# Substitutions in a nanobody against a Mycobacteroides DUF4333 protein

The binder covered a patch of a DUF4333 domain-containing protein from Mycobacteroides where a helix ends beside several strands, bringing together hydrophobic side chains, acidic groups and accessible backbone. All structures and binding effects here were computed, so however plausible, they remain predictions.

Target: MAEIPKSQLESDLKQAIKAKTGTSMRTVECKGPLKGQIGFKQYCVATAETDGSSAGVEVTATSVKGDGIDYDIEFVPAS

Starting nanobody: QVQLVESGGGLVQAGGSLRLSCAASGFDIENYMPHWYRQAPGKEREWVAAILSIFDITHYADSVKGRFTISRDNAKNTVYLQMNSLKPEDTAVYYCNVRNIFLYDDGYNYWGQGTQVTVSA

Predicted structure:
């Protein structure tokens, strides 16, 4: 069963957020890996480089094809 | 049913100010990245400004930096563009655009119908 390991997910999200929004994240810290099961959700916290503010990132696996996992992200308010 | 409704356009003399609004319904802008675009007659559509709503982090085209300010009010689900020191070259239809952030999918884009801004000499 494919998965994206925690540290790789964190790095991938940092790069993807920069690519999609132009915004540099100081850190992205996820609770765990993204398992290759459609609908699996992983929860992360992204911290902005500019002012240190944080927001949650909900990651949802949307497709699993062989050794690849596609996913969507959604920002959520930090609690 | 997602809707974006722009308002606040009009005719203004050079040096004046206008504030555009983009009211969203059917989704929460806090989770998305609103953009303003504009299109003058006979020209390609041009990106103007964007805000990453959850962080309140803003980005601007060089042509408007220092004169325009994008902002949002998450409680009112509304995005604003404050346009100061307006020039005739700013004359255009201004469009609000909101998209989700998908890493492996294009996602759906939502566009308003536009609001006309005309800046006279």
């Amino acid at each position: 069963m494919a998965e994206i390991p925690k540290s790789q997910l964190e790095s991938d999200l940092k790069q993807a957020i920069k690519a999609k929004t132009g915004t540099s994240m100081r850190t992205v810290e996820c609770k765990g890996p993204l398992k290759g099961q459609i609908g699996f959700k992983q929860y992360c916290v992204a911290t902005a480089e500019t002012d240190g503010s944080s927001a949650g990132v909900e990651v949802t696996a949307t497709s699993v094809k062989g050794d690849g996992i596609d996913y969507d992200i959604e920002f959520v308010p930090a609690s | 049913q997602v809707q974006l409704v722009e308002s606040g356009g009009g005719l203004v003399q050079a040096g004046g100010s206008l504030r555009l609004s983009c009211a969203a319904s059917g989704f929460d802008i806090e989770n998305y990245m609103p953009h303003w675009y504009r299109q003058a007659p006979g020209k390609e559509r041009e990106w103007v400004a964007a805000i990453l709503s959850i962080f309140d982090i803003t980005h601007y085209a060089d042509s408007v930096k220092g004169r325009f300010t994008i902002s949002r009010d998450n409680a009112k689900n509304t995005v604003y563009l404050q346009m100061n020191s307006l020039k005739p070259e700013d004359t255009a239809v201004y469009y609000c655009n909101v998209r989700n952030i998908f890493l492996y999918d294009d996602g759906y884009n939502y566009w308003g119908q536009g609001t006309q801004v005309t800046v006279s000499a």

Numbering runs sequentially along each chain, not by an antibody scheme. The binder's CDR2 lay around target Ala55 and Phe75, its CDR3 reached from target Lys20 to Asp70, and its CDR1 met target Glu74. Each trial altered the parent, meaning the best binder so far.

## 1. L52R, I101T, L103T, Y104F

Binder Leu52 had touched target Thr21 and Thr23, while Ile101 and Leu103 flanked target Lys20 and Tyr104 met target Asp70. Predicted binding deteriorated sharply versus the parent. No reliable pose emerged, perhaps because charged and polar groups replaced hydrophobic packing.

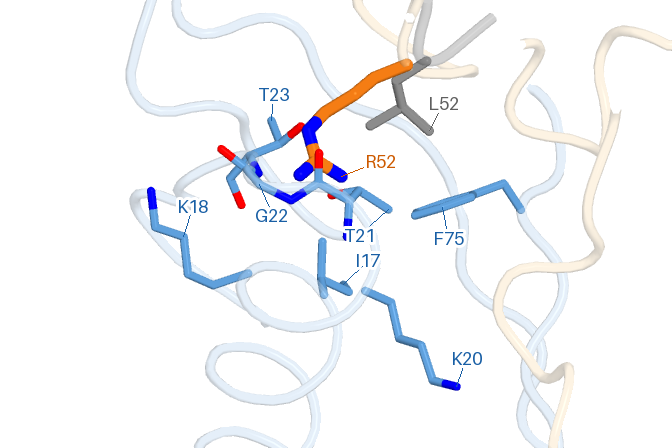
L52R on the parent's pose near target Thr21 and Thr23, with the old side chain gray, the new one orange and target residues blue. The close-ups each come from a single predicted structure, whose polar contacts are dashed; only those that persist from model to model count as bonds in the text.

## 2. I54Q, F55Q

Binder Ile54 had rested on target Ala55, Phe75 and Pro77, and Phe55 filled a hollow including target Met25, Ala48 and Phe75. I'd call this pair a heavy loser for predicted binding. The binder's placement became uncertain, and polar amides probably suited this greasy surface poorly.

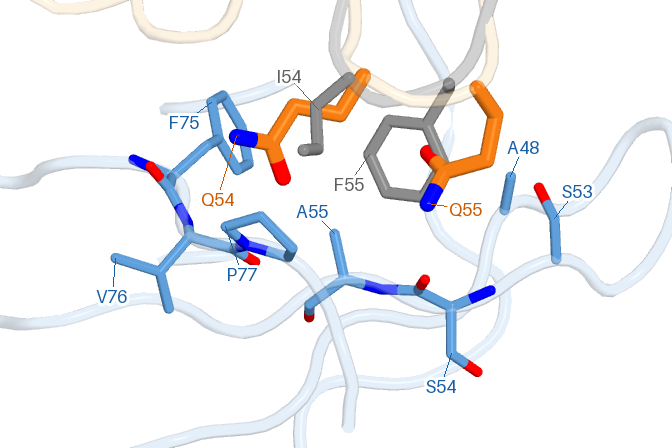
I54Q and F55Q on the parent's pose, near target Ala55, Phe75 and Pro77.

## 3. M33D, F55W

Binder Met33 had leaned on target Thr21, and Phe55 occupied the hollow. The computed outcome was a greatly destabilized complex, with no dependable pose. Burying aspartate or crowding the hollow with tryptophan could each have been responsible.

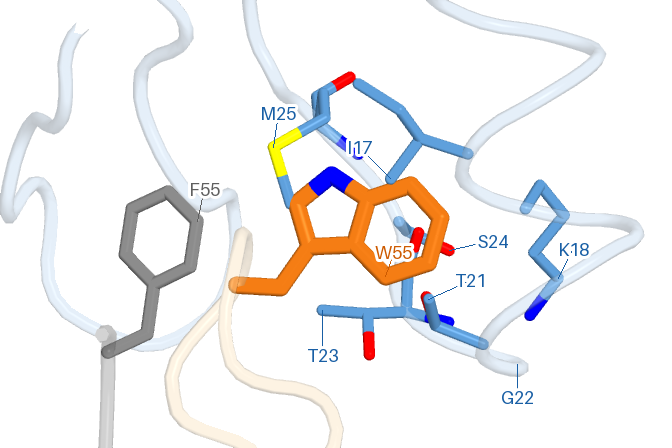
F55W on the parent's pose, with target Thr21, Thr23 and Met25.

## 4. I54F, I101L

Binder Ile54 had covered target Ala55, Phe75 and Pro77, and Ile101 touched target Lys20, Thr21 and Phe75. The variant was predicted to be about as able to bind as the parent, which stayed. Phe54 added target Val76, while Leu101 kept only Phe75, so gain and loss may have cancelled.

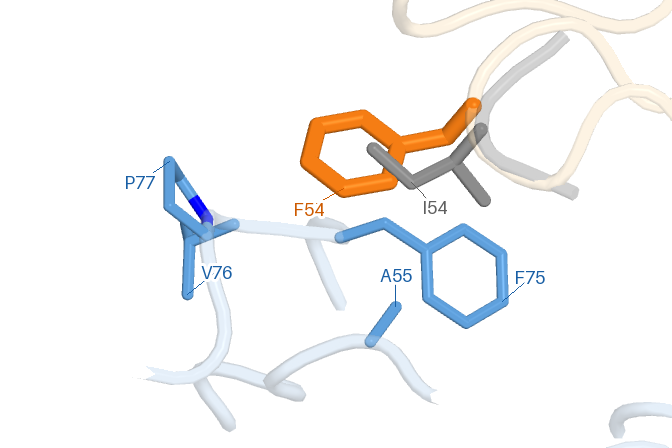
I54F beside target Ala55, Phe75, Val76 and Pro77.

## 5. I54L, F55M, I57K, F102Y

Binder Ile54 and Phe55 had shared target Phe75, Ile57 touched target Thr23, and Phe102 bridged target Lys20 and Asp72. Set against the parent, this was a far weaker binder in prediction. With no trustworthy pose, the cause was unclear, though CDR2 may have needed shape as well as hydrophobicity.

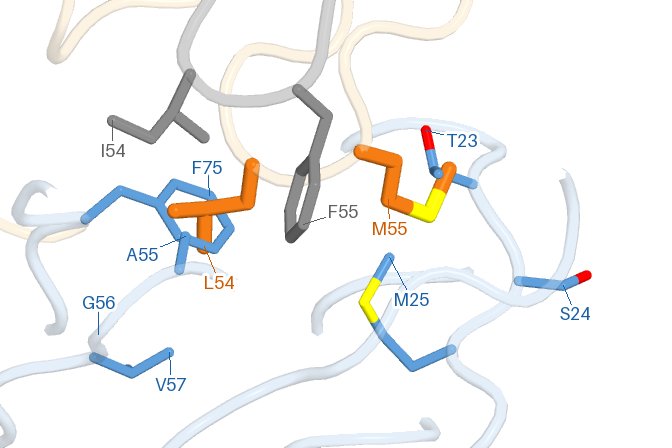
I54L and F55M on the parent's pose, near target Met25, Ala55 and Phe75.

## 6. L52I, I101L, Y104S, Y108G

Binder Leu52 and Ile101 had both touched target Thr21, Tyr104 met target Asp70, and Tyr108 had no lasting partner. The set was likely a major setback for binding, and gave no credible pose. I101L had been tolerated alongside I54F, which cast more suspicion on the others.

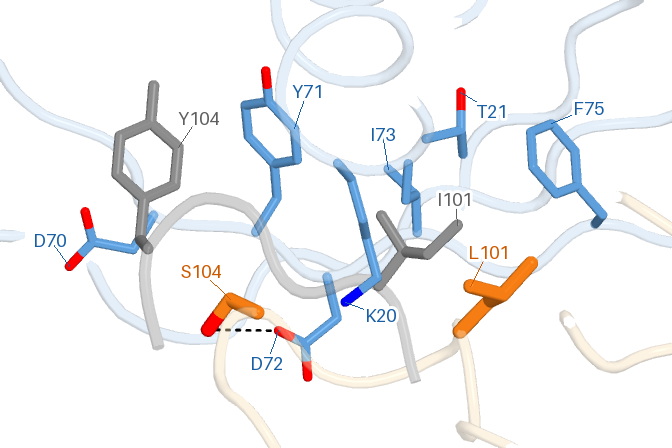
I101L and Y104S near target Lys20, Asp70 and Phe75.

## 7. E30L, Y104W

Binder Glu30 had grazed target Pro77, and Tyr104 lay against target Asp70. Predicted binding held steady, and the parent was retained. Leu30 found no stable contact, while Trp104 lay along target Tyr71 and Asp72 and hydrogen-bonded to the Tyr71 backbone. A larger ring apparently fitted without clear benefit.

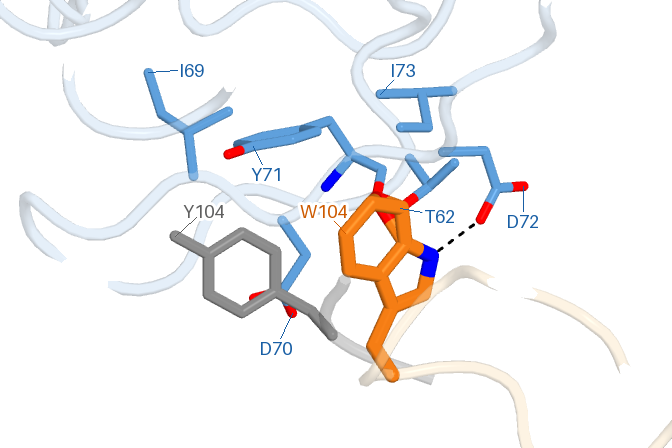
Y104W beside target Asp70, Tyr71 and Asp72.

## 8. F102E, Y104S

Binder Phe102 had covered target Asp72 and made a backbone hydrogen bond to target Lys20, with Tyr104 on target Asp70. I'd call these substitutions a severe loss for modelled binding. No convincing pose remained, possibly because glutamate faced an already acidic strand.

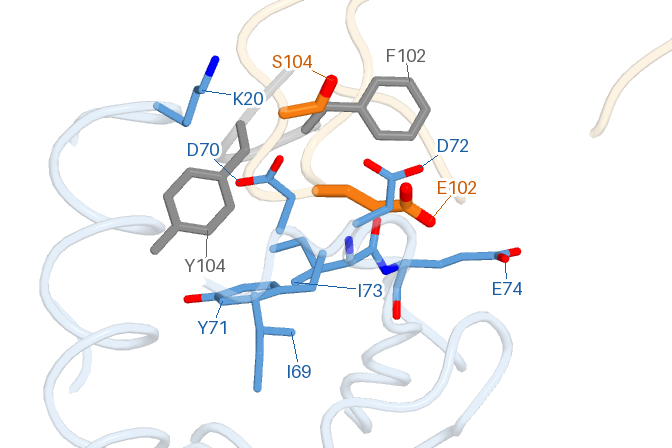
F102E and Y104S on the parent's pose, near target Lys20, Asp70 and Asp72.

## 9. F102Y, Y104I

The same binder rings, Phe102 and Tyr104, had rested on target Asp72 and Asp70. The predicted outcome was a much less stable complex, without a settled pose. Losing the ring at 104 may have mattered, but the added hydroxyl at 102 could not be cleared.

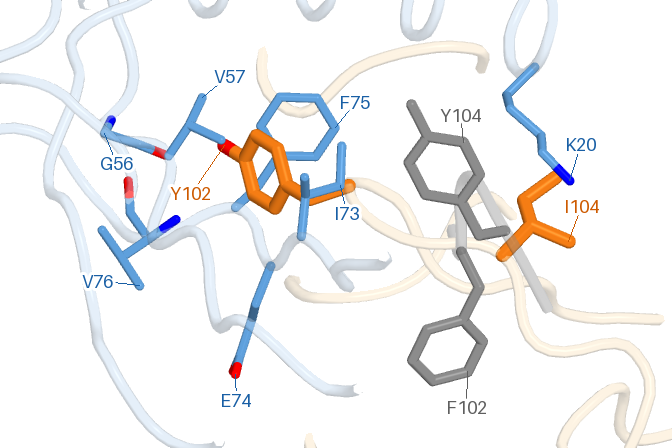
F102Y and Y104I on the parent's pose, near target Lys20, Glu74 and Phe75.

## 10. N31G, F102S

Binder Asn31 had hydrogen-bonded to target Glu74, and Phe102 contacted target Lys20 and Asp72. This variant was predicted to be better able to bind, and became the parent. Gly31 paired backbone to backbone with target Phe75, while Ser102 kept Asp72 but lost the Lys20 bond. Binder Tyr32 gained Glu74, and Asn100 bonded to Asp72. Smaller residues probably let the loops approach the strand more closely.

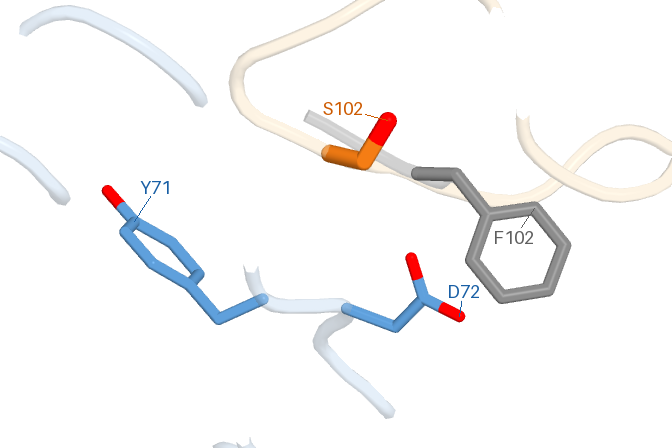
F102S beside target Tyr71 and Asp72.

## 11. L52I, D105E

Binder Leu52 had touched target Thr21, Thr23 and Phe75, and Asp105 formed a salt bridge with target Lys20. Against the parent, the variant was a far weaker predicted binder. Ile52 kept the same partners, but Glu105 lost steady contact, suggesting that the longer acid was poorly placed for the lysine.

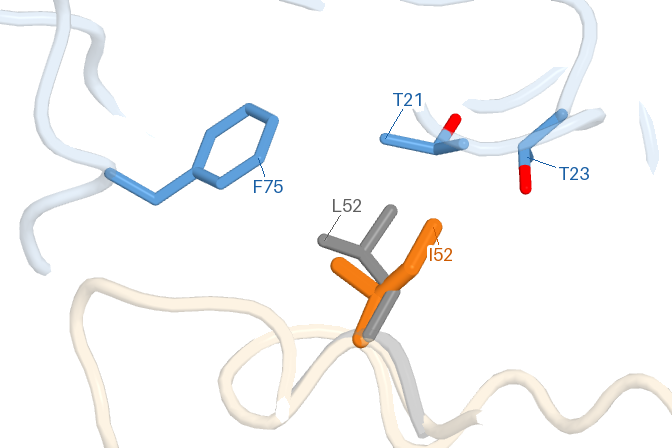
L52I beside target Thr21, Thr23 and Phe75.

## 12. Y32W, I54L, I57F, H59N

Binder Tyr32 had hydrogen-bonded to target Glu74 and His59 to the target Thr21 backbone, while Ile54 touched target Phe75 and Ile57 met target Thr23. This was likely a large setback for binding. No pose could be trusted, leaving disturbed hydrogen bonds and altered packing both possible causes.

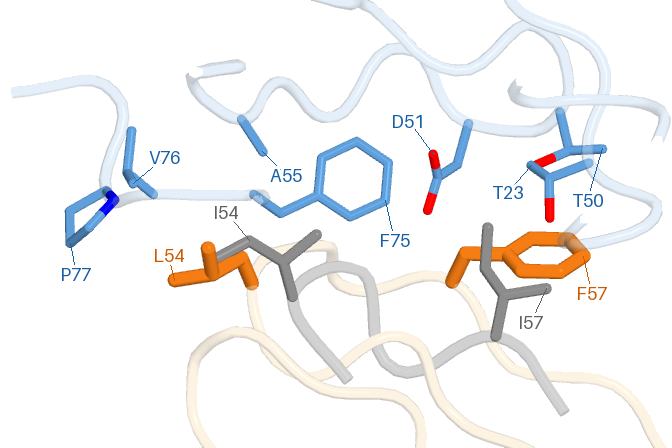
I54L and I57F near target Thr23, Ala55 and Phe75.

## 13. N100R, S102Y, Y104N, D106N

Binder Asn100 and Ser102 had contacted target Asp72, Tyr104 lay on target Asp70, and Asp106 sat near that same acid. Predicted binding deteriorated versus the parent. Arg100 formed a salt bridge with Asp72, Tyr102 stayed against it, and Asn106 removed a like-charge pairing, but Asn104 only brushed Asp70. Lost aromatic packing may have outweighed the better charge matching.

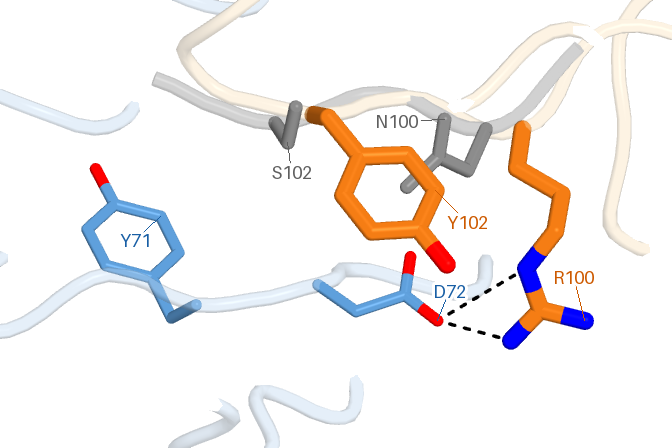
N100R and S102Y beside target Tyr71 and Asp72.

## 14. D28T, E30R, N100R, L103A

Binder Asp28 had lacked a steady partner, Glu30 touched target Pro77, Asn100 bonded to target Asp72, and Leu103 rested on target Tyr71. I'd call the set a winner for predicted binding, and it became the parent.

Thr28 stayed free, Arg30 kept Pro77, and Arg100 formed a salt bridge with Asp72. Ala103 made backbone hydrogen bonds with Asp70 and Tyr71, and binder Ser102, Tyr104 and Asp105 gained bonds to target Asp72, Asp70 and Lys20, respectively. Binder Ile101 left target Thr21 and Phe75. Alanine plausibly let CDR3 settle along the strand, though its contribution was not isolated.

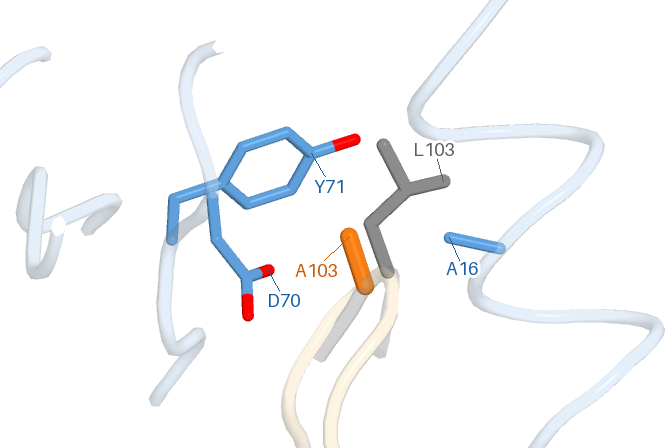
L103A with target Ala16, Asp70 and Tyr71.

## 15. G31F, F55M, I101W, S102Q

Binder Gly31 and Ile101 had paired with the backbone of target Phe75 and Ile73, Phe55 filled the hollow, and Ser102 bonded to target Lys20 and Asp72. The computed outcome was a strongly destabilized complex. Phe31, Trp101 and Gln102 still touched the target but lost those hydrogen bonds, and Met55 lost Phe75. Added bulk probably pushed the loops off the strand.

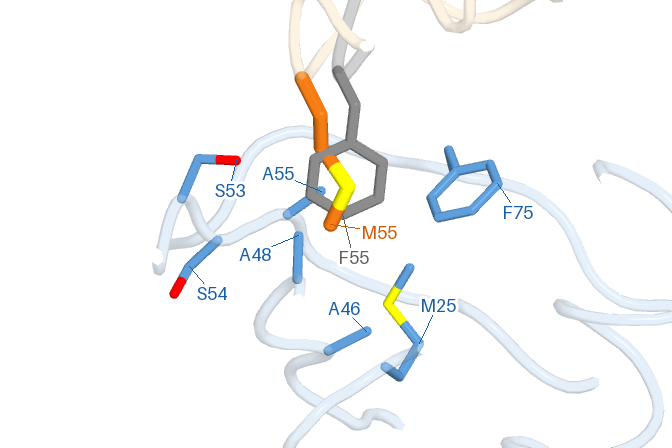
F55M among target Met25, Ala48, Ala55 and Phe75.

## 16. F55Y, A103G

Binder Phe55 had sat between target Met25 and Phe75, and Ala103 engaged target Asp70 and Tyr71. The variant was predicted to be far less able to bind. Tyr55 added a bond to the target Ala46 backbone, but Gly103 kept only the Tyr71 backbone pairing, and neighboring CDR3 hydrogen bonds disappeared. Glycine may have loosened the loop, or the hydroxyl may have been costly to bury.

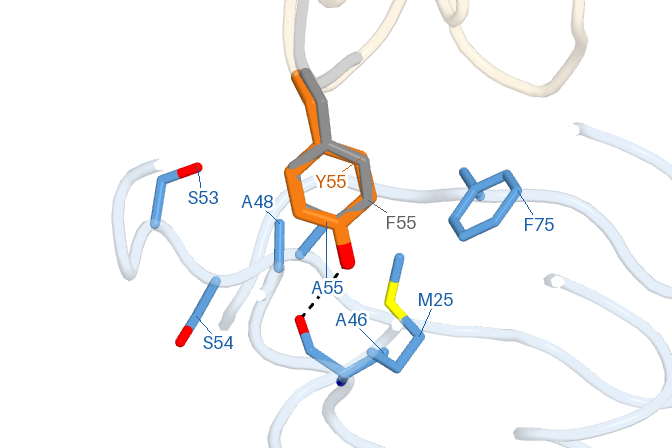
F55Y among target Met25, Ala46, Ala55 and Phe75.

## 17. R100G, N109Q

Binder Arg100 had formed a salt bridge with target Asp72, and Asn109 had no persistent contact. Set against the parent, this was a stronger predicted binder, and it was kept. Neither new residue steadily touched the target, so the contacts did not explain the gain. The salt bridge appeared dispensable.

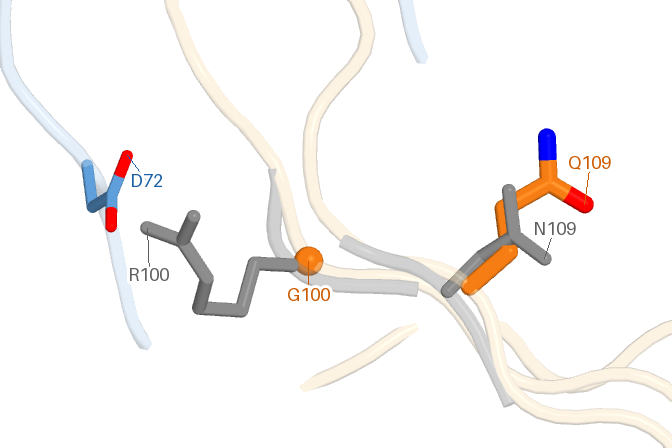
R100G and N109Q, with target Asp72.

## What the target wants from a binder

The best design came from trial 17 and was predicted to bind far better than the start, with a confidently modelled interface. It carried D28T, E30R, N31G, N100G, F102S, L103A and N109Q.

Final nanobody: QVQLVESGGGLVQAGGSLRLSCAASGFTIRGYMPHWYRQAPGKEREWVAAILSIFDITHYADSVKGRFTISRDNAKNTVYLQMNSLKPEDTAVYYCNVRGISAYDDGYQYWGQGTQVTVSA

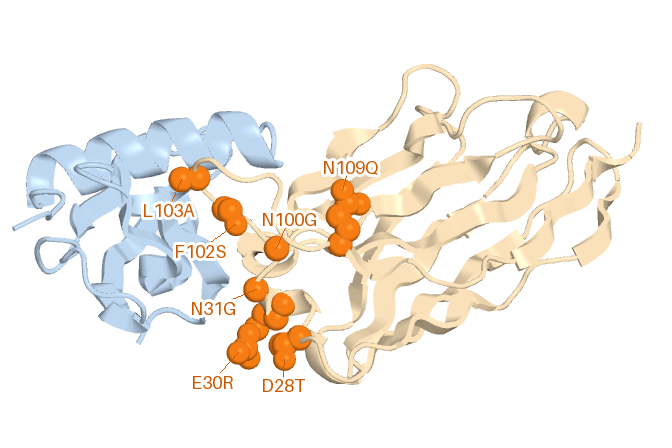
The final complex, with the target pale blue, the binder pale orange and side chains changed from the start as orange spheres.

The predictions favored a hydrophobic CDR2 anchor, with binder Phe55 in the hollow formed around target Met25, Ala48, Ala55 and Phe75, supported by Leu52 and Ile54. Every variant that replaced Phe55 fared much worse, although each carried other substitutions.

Along the target strand from Asp70 to Phe75, they favored backbone pairing through binder Gly31, Ile101 and Ala103, with a small polar Ser102 bonding to target Asp72. An aromatic ring at binder position 104 and aspartate at 105, near target Lys20, completed the preferred set, while position 100 needed no side chain.

The predictions argued against charged or polar groups in the CDR2 anchor, bulk at binder positions 31 and 102, and glycine at 103. Because substitutions always came in groups, these preferences are inferences, and an added contact alone did not ensure better predicted binding.